# Design review: a minibinder against a Psychrobacter head-tail adaptor protein

The target is the head-tail adaptor protein from Psychrobacter.

Target sequence: MVKISRGKLNTPIGILRATTTQDDYGAVISTFAQVSQTFCEWLPLSANAVIQAHTEGMTITAKLHVDLQTDINQTDQIKNLNDGQIYELITVMPVPTDNKKIIICKVSHV

Starting binder: HSLEESVERIKRVLRQIIAIFYEDQKESGNLNERNVKEFRRNIEQLLERLVEKELRRRGGEGDEEDYREILREGREVIEEGVREILRRYHHQ

Co-folded model of the target and the binder:
Amino acid sequence: MVKISRGKLNTPIGILRATTTQDDYGAVISTFAQVSQTFCEWLPLSANAVIQAHTEGMTITAKLHVDLQTDINQTDQIKNLNDGQIYELITVMPVPTDNKKIIICKVSHV
Amino acid sequence: HSLEESVERIKRVLRQIIAIFYEDQKESGNLNERNVKEFRRNIEQLLERLVEKELRRRGGEGDEEDYREILREGREVIEEGVREILRRYHHQ
């Protein structure tokens, strides 16, 4: 039996960005809308990161790689288009030498 | 919300992000000084965001001394983490 190991580089995601409007009473309303769609590599967290998150009560649930040119802001959200789950960004970390960004996020609750 | 609880919560997040970055770069073969420098810039920006969020959670009761204390404690975690990553890089 031959095992073939490949990275998963084709997970479709929507990038959601907040816009603000005012209602009829002047209150500011913030809503998220998908501003773009791209592909990412959806990666498991390492065993060490999972163990430390569990013991410290952290909610980090995903690590993604995207192209460096991806237009994503720290205040955006990500929707995994395979299952519709929405994630809040903890941080976006450029890796210029590899032409990529690392995205660390957590499941958006409520 | 004690100041100590806020500091410890933020330090835990920073340590998690440092560990995730290191393991990602090691597994990808991309660990180098340029990427670590860029990481340091980004995690310092994350620290500022975490501190502002935490002060809002405390109902705006924090003063500048609390803000500076949380920042100082967070920067120490970042400095130690970055130093350790670079130490491991130079011993590969």
């Amino acid at each position: 039996m031959v095992k073939i190991s490949r990275g998963k580089l084709n997970t479709p995601i929507g990038i959601l960005r907040a816009t603000t409007t005012q209602d009829d009473y002047g209150a500011v309303i913030s809503t998220f809308a998908q501003v773009s769609q791209t592909f990412c590599e959806w990666l498991p967290l390492s065993a060490n990161a999972v163990i430390q998150a569990h013991t410290e009560g952290m909610t980090i649930t995903a690590k993604l790689h995207v192209d460096l040119q991806t237009d994503i802001n720290q205040t955006d959200q990500i929707k995994n288009l395979n299952d519709g789950q929405i994630y809040e960004l903890i941080t976006v970390m450029p890796v210029p030498t590899d032409n990529k960004k690392i995205i660390i996020c957590k499941v958006s609750h409520v | 919300h004690s100041l100590e609880e806020s500091v410890e919560r933020i330090k835990r997040v920073l340590r998690q992000i440092i560990a995730i970055f290191y393991e990602d770069q090691k597994e990808s073969g991309n660990l180098n000084e340029r990427n670590v420098k860029e990481f340091r810039r980004n995690i310092e920006q994350l620290l500022e965001r975490l501190v502002e969020k935490e002060l809002r959670r405390r109902g705006g009761e924090g003063d500048e001394e609390d803000y500076r204390e949380i920042l100082r404690e967070g920067r120490e975690v970042i400095e130690e983490g970055v130093r350790e990553i670079l130490r491991r890089y130079h011993h590969q």

Every structure here is predicted, and each verdict on binding comes from scoring the modelled interface rather than from measurement.

## The binder's first helix

The first candidate changes glutamine 16 to methionine, aspartate 24 to glutamate and leucine 46 to phenylalanine, and computed binding goes down sharply. Asp24 forms salt bridges with the target's Lys63 and Lys100 and a hydrogen bond to its His65; of these, the longer glutamate keeps only the Lys63 bridge. Phe46 still meets the target's Ile90, but the pose shifts, and Met16 and the binder's Ile20 both leave the target's Ile60.

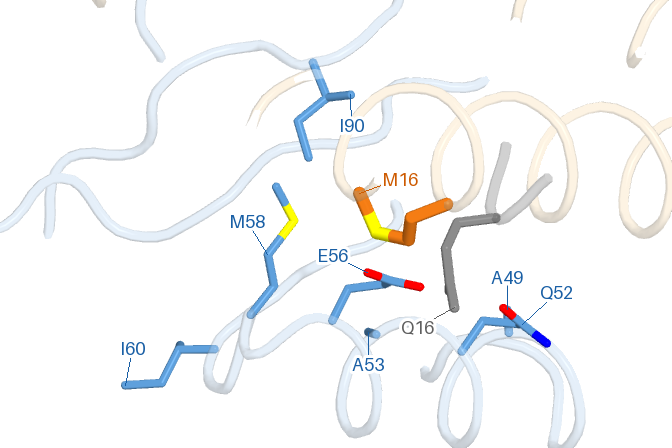
Glutamine 16 to methionine near the target's Gln52, Ala53, Glu56 and Met58, with the old side chain gray, the new one orange and target residues blue. The close-ups each come from a single predicted structure, whose polar contacts are dashed; some don't hold up in repeat predictions, and the text doesn't count them.

Changing aspartate 24 to tyrosine, glutamate 27 to glutamine and phenylalanine 39 to arginine is predicted to impair binding severely. No reliable pose emerges. Plausibly, tyrosine cannot pair with the target's lysines, and arginine suits its Met93 less well than Phe39 does.

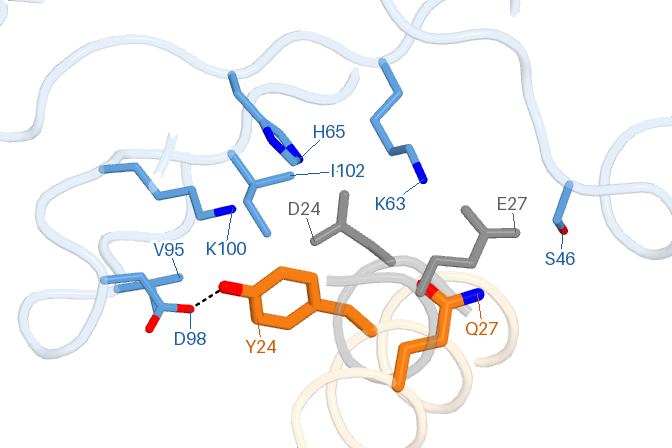
Aspartate 24 to tyrosine and glutamate 27 to glutamine, with the target's Lys63, His65 and Lys100.

With glutamine 16 to glutamate, phenylalanine 21 to methionine and glutamate 23 to leucine, the candidate is far inferior by the score. Its placement is uncertain, though a charge may be unwelcome where Gln16 lies against the target's Ala53 and Ile60.

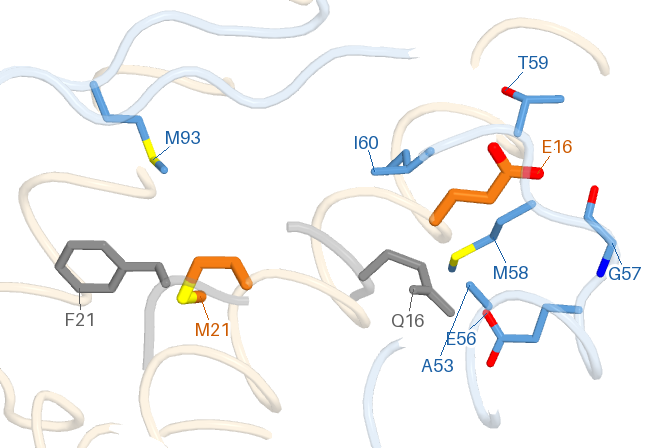
Glutamine 16 to glutamate and phenylalanine 21 to methionine, with the target's Ala53, Ile60 and Met93.

Glutamine 16 to lysine, glutamine 25 to valine and asparagine 30 to arginine are together computed to be unfavorable. Lys16 hydrogen-bonds to the target's Gln52, Val25 reaches its Val95 and Arg30 makes a salt bridge with its Asp98. These gains apparently fail to offset lost packing, as the binder's Ile20 leaves the target's Leu45 and Ile60.

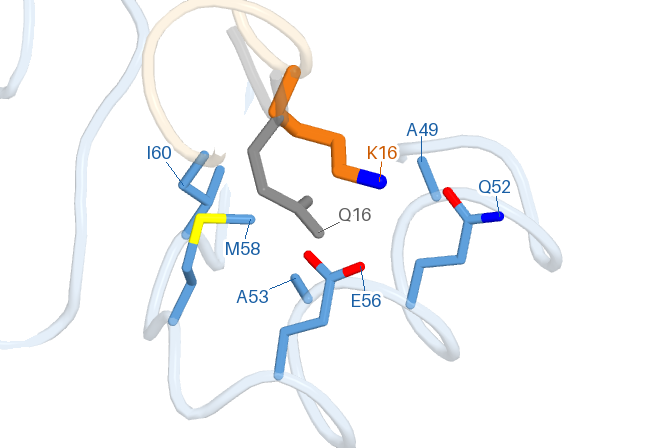
Glutamine 16 to lysine beside the target's Gln52, Ala53 and Ile60.

## The second helix, the loop and the lysine patch

Next come asparagine 32 to threonine, glutamate 38 to asparagine and arginine 49 to leucine, and computed binding drops steeply. Arg49 hydrogen-bonds to the target's Gln74 and the backbone of its Ile90, which a leucine side chain cannot do. Asn38 trades packing on the target's Pro94 and Pro96 for a backbone hydrogen bond.

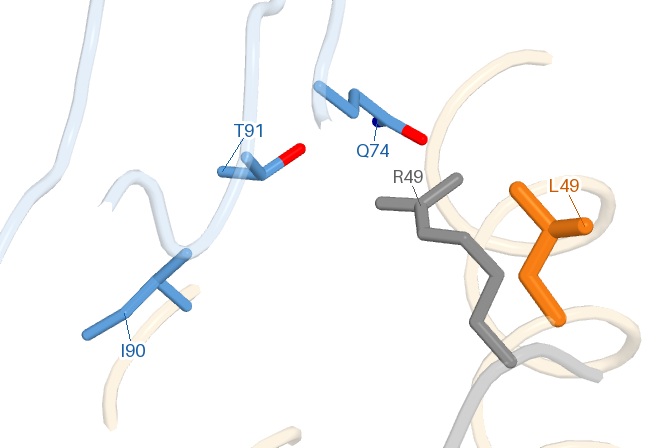
Arginine 49 to leucine, with the target's Gln74, Ile90 and Thr91.

A candidate carrying arginine 15 to serine, aspartate 24 to methionine and leucine 46 to methionine is computed to be highly unfavorable. The model cannot place it with confidence. Arg15 has no steady contact to lose, so removing the acid facing the target's lysines is a likelier cause.

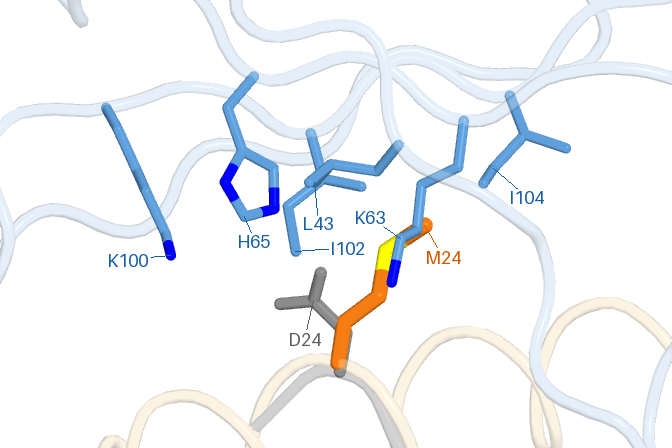
Aspartate 24 to methionine, laid onto the earlier pose near the target's Lys63, His65 and Lys100.

Arginine 34 to methionine, phenylalanine 39 to tryptophan and leucine 46 to methionine are predicted to impair binding greatly. Met34 mostly withdraws from the target's Thr97, but Trp39 keeps its Met93 and Met46 spans its Ile90 and Thr91. The contacts do not explain so large a loss.

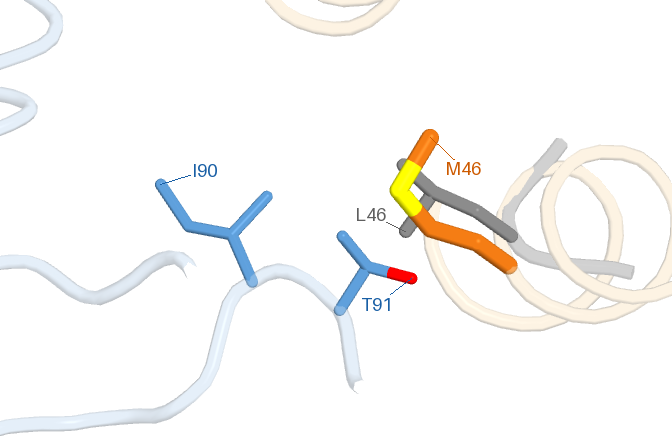
Leucine 46 to methionine against the target's Ile90 and Thr91.

Changing arginine 12 to serine, asparagine 30 to serine and isoleucine 85 to leucine is predicted to improve binding. In the loop, Ser30 keeps the hydrogen bond to the target's Asp98 with a smaller side chain. Ser12 gives up packing on the target's Glu56, and Leu85, in the third helix, makes no steady contact. The source of the gain is unclear, but all three changes carry forward into the best design so far.

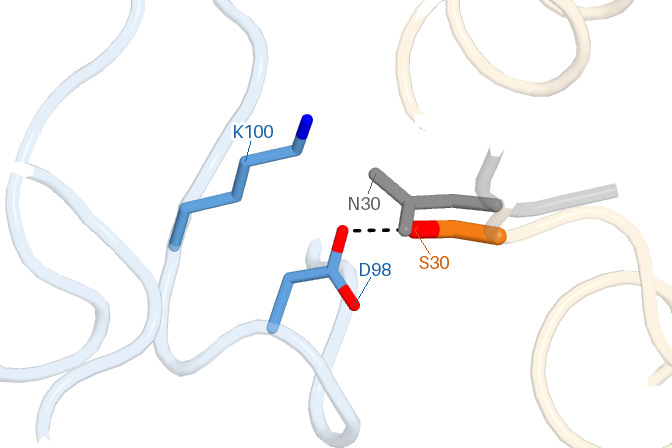
Asparagine 30 to serine near the target's Asp98 and Lys100.

Against this new reference, aspartate 24 to asparagine, asparagine 32 to serine and phenylalanine 39 to glutamine send computed binding far down. Asn24 has aspartate's shape without its charge, and loses the links to the target's Lys63, Lys100 and His65, suggesting that charge matters here. Gln39 still touches the target's Met93, but the binder's Ile20 again leaves the target's Leu45 and Ile60.

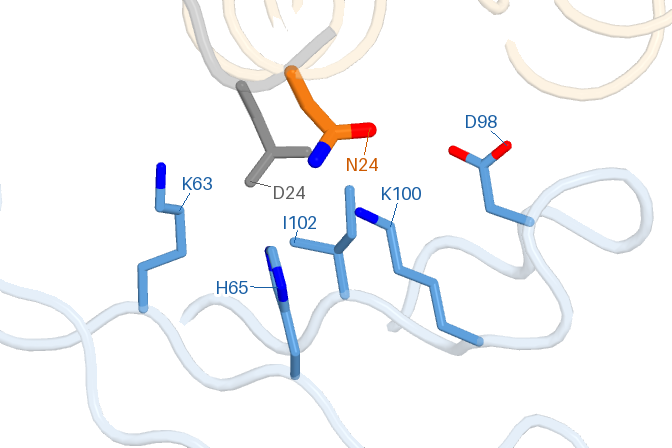
Aspartate 24 to asparagine among the target's Lys63, His65, Lys100 and Ile102.

The candidate with serine 30 to threonine, asparagine 42 to histidine and tyrosine 67 to arginine is inferior by the score. His42 settles on the target's Pro94, and position 67 has no steady contact either way. Thr30 touches the target's Asp98 without hydrogen-bonding to it, which may be the cost.

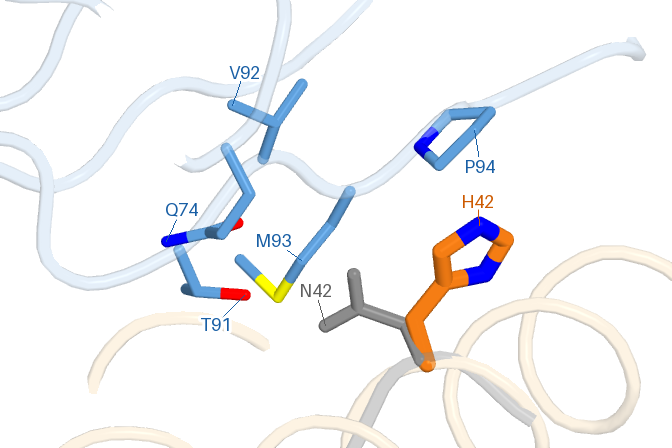
Asparagine 42 to histidine beside the target's Val92, Met93 and Pro94.

## The hydrophobic center and its rim

Glutamine 16 to isoleucine, isoleucine 17 to methionine and isoleucine 20 to threonine are computed to be strongly unfavorable. Ile20 nestles among the target's Leu45, Ala49, Ile60, Lys63 and Ile104, whereas the smaller, more polar threonine reaches only Ile104. Ile16 loses the target's Ile60 and Met17 its Met93, so the hydrophobic center appears underfilled.

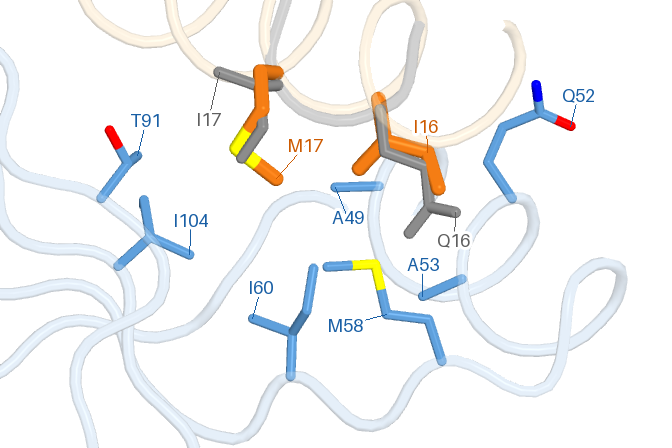
Isoleucine 17 to methionine and glutamine 16 to isoleucine, with the target's Ala53, Ile60, Thr91 and Ile104.

At the same positions, glutamine 16 to asparagine, isoleucine 17 to tyrosine and isoleucine 20 to methionine make a candidate far inferior by the score. It finds no dependable pose. Tyrosine may be too bulky for the space Ile17 occupies against the target's Thr91, Met93 and Ile104.

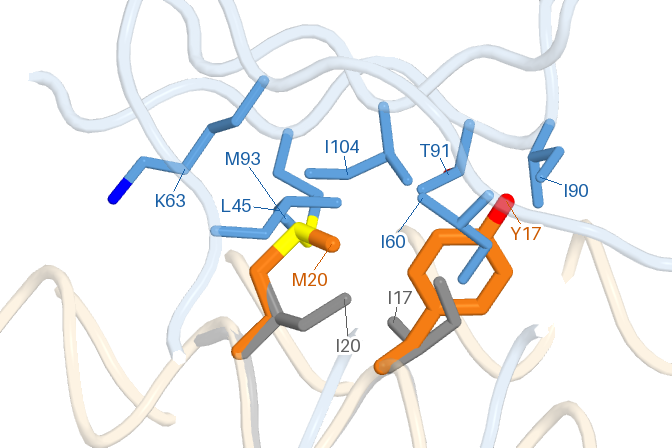
Isoleucine 17 to tyrosine and isoleucine 20 to methionine, laid onto the earlier pose by the target's Leu45, Ile60, Met93 and Ile104.

With asparagine 35 to glutamine, glutamate 38 to glutamine and leucine 46 to histidine, computed binding falls a long way. The glutamines retain the target's Thr97 and Pro96, respectively. His46 hydrogen-bonds to the target's Gln74 and Ile90 backbone, while the binder's Arg49 loses that backbone bond. Histidine may be competing with its neighbor while sacrificing nonpolar packing.

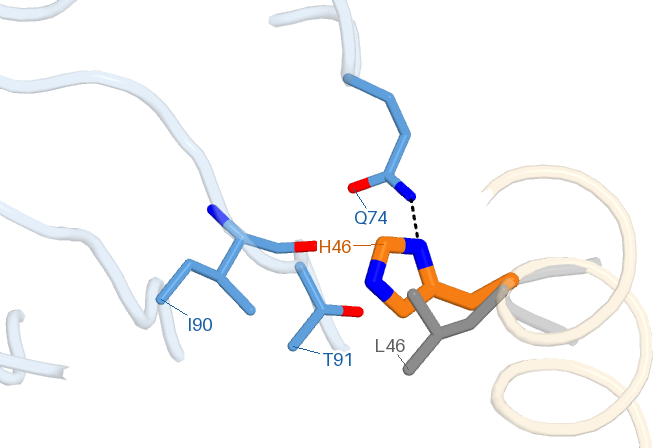
Leucine 46 to histidine, with the target's Gln74, Ile90 and Thr91.

Isoleucine 17 to proline, glutamate 38 to lysine and leucine 46 to arginine are predicted to impair binding heavily. The binder's position is unresolved. Proline probably disrupts the first helix, and arginine puts charge where Leu46 covers the target's Ile90.

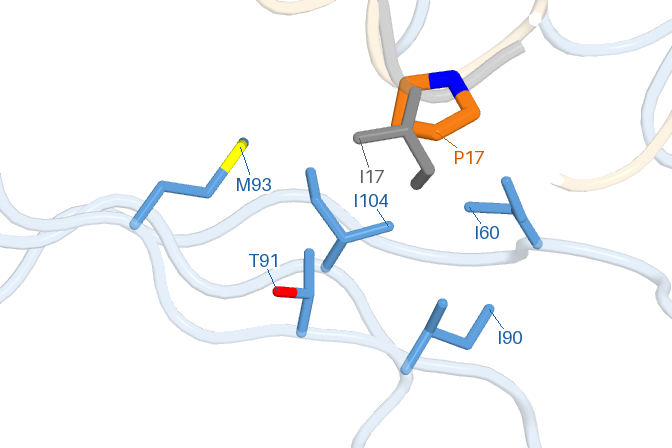
Isoleucine 17 to proline, laid onto the earlier pose near the target's Thr91, Met93 and Ile104.

Arginine 34 to alanine, glutamate 38 to leucine and asparagine 42 to histidine leave computed binding essentially level. Leu38 covers the target's Pro94 as well as Pro96, and His42 also meets Pro94, while Ala34 loses a faint touch on the target's Thr97. These rim positions seem tolerant, but the changes are not kept.

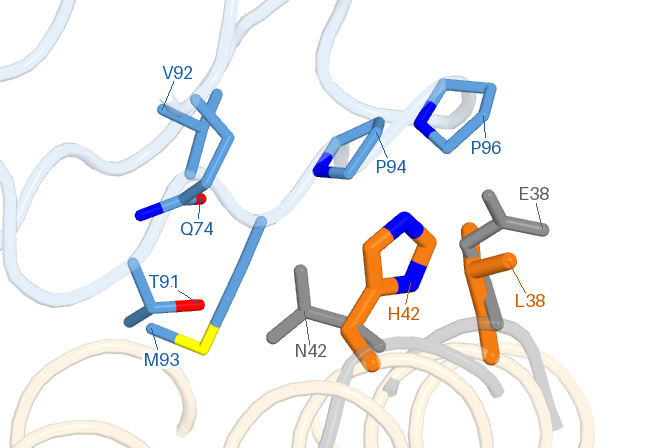
Asparagine 42 to histidine and glutamate 38 to leucine near the target's Met93, Pro94 and Pro96.

Phenylalanine 21 to asparagine, glutamine 25 to alanine and lysine 53 to aspartate are computed to be very unfavorable. Aspartate should relieve repulsion from the target's Lys106, yet no credible pose results. Phe21 only grazes the target's Met93 and Ile102 in the best design so far, but its nonpolar bulk may still matter.

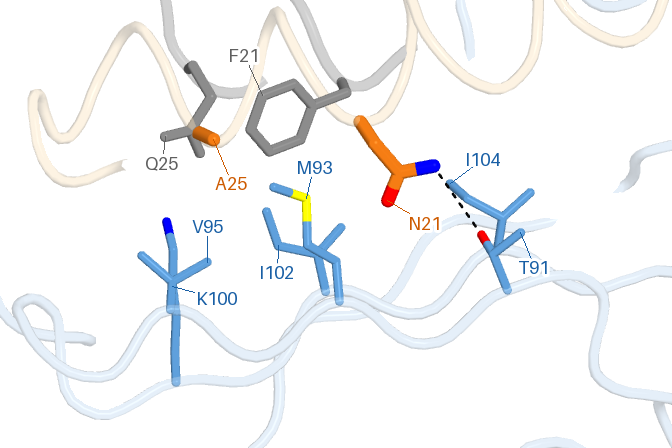
Phenylalanine 21 to asparagine and glutamine 25 to alanine, with the target's Met93, Val95 and Ile102.

For asparagine 35 to tyrosine, leucine 46 to phenylalanine and leucine 50 to glycine, computed binding goes down drastically. The docking is uncertain. Tyrosine may not reproduce Asn35's hydrogen bond to the target's Thr97, and glycine removes the side chain resting on its Met58 and could loosen the second helix.

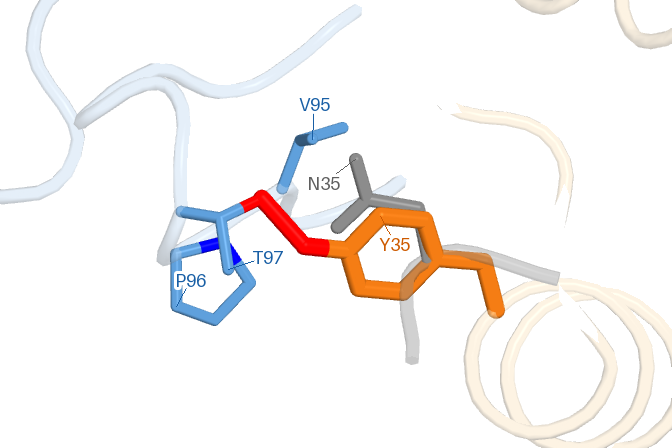
Asparagine 35 to tyrosine beside the target's Val95, Pro96 and Thr97.

The candidate with isoleucine 17 to valine, phenylalanine 21 to tryptophan and glutamate 38 to leucine is superior by the score. Trp21 lies against the target's Met93, which phenylalanine only brushes in the best design so far. Val17 releases the target's Thr91 but keeps its Met93 and Ile104, and Leu38 offers a nonpolar partner to its Pro96. The smaller valine may make room for the larger ring, though no change is isolated. All three carry forward into the best design so far.

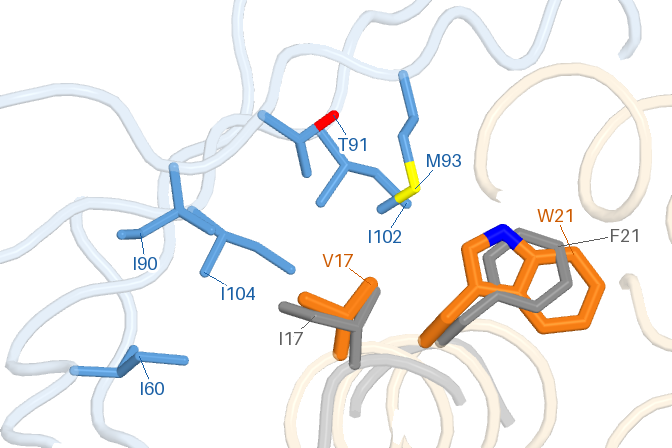
Isoleucine 17 to valine and phenylalanine 21 to tryptophan, with the target's Thr91, Met93, Ile102 and Ile104.

Glutamate 5 to arginine, leucine 31 to phenylalanine and lysine 53 to arginine are computed to be about neutral. Positions 5 and 31 make no steady contact, and Arg53 merely skims the target's Met58. The best design so far stands.

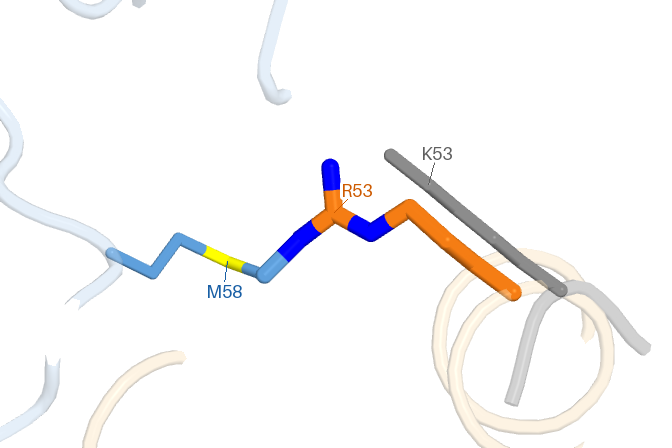
Lysine 53 to arginine near the target's Met58.

## The whole interface

The best design overall carries Ser12, Val17, Trp21, Ser30, Leu38 and Leu85. It has a confidently modelled interface and is predicted to bind better than the start.

Final binder: HSLEESVERIKSVLRQVIAIWYEDQKESGSLNERNVKLFRRNIEQLLERLVEKELRRRGGEGDEEDYREILREGREVIEEGVRELLRRYHHQ

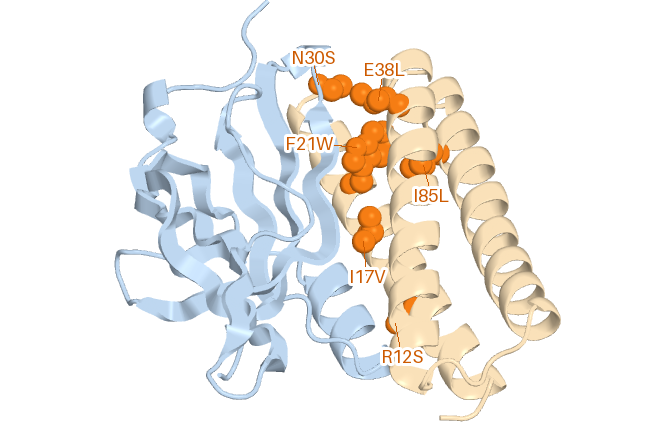
The final complex, with the target pale blue, the binder pale orange and side chains that differ from the start as orange spheres.

Because every candidate combines changes, preferences at single positions are inferences. The predictions favor a well-filled hydrophobic center: a compact, branched side chain at binder position 17, Ile20 against the target's Leu45, Ile60 and Ile104, and aromatics at 21 and 39 over its Met93. The binder's Leu38 suits the target's Pro96, and its Leu46 the edge near the target's Thr91.

Around that center, they favor Asp24 facing the target's Lys63, Lys100 and His65, Ser30 at its Asp98, Asn35 at its Thr97 and Arg49 at its Gln74. Every candidate replacing the binder's Gln16, Asp24, Phe39 or Leu46 is predicted to bind worse. The predictions argue against neutralizing or lengthening Asp24, putting proline or glycine in the contact helices, and gaining new polar contacts at the expense of Ile20's packing.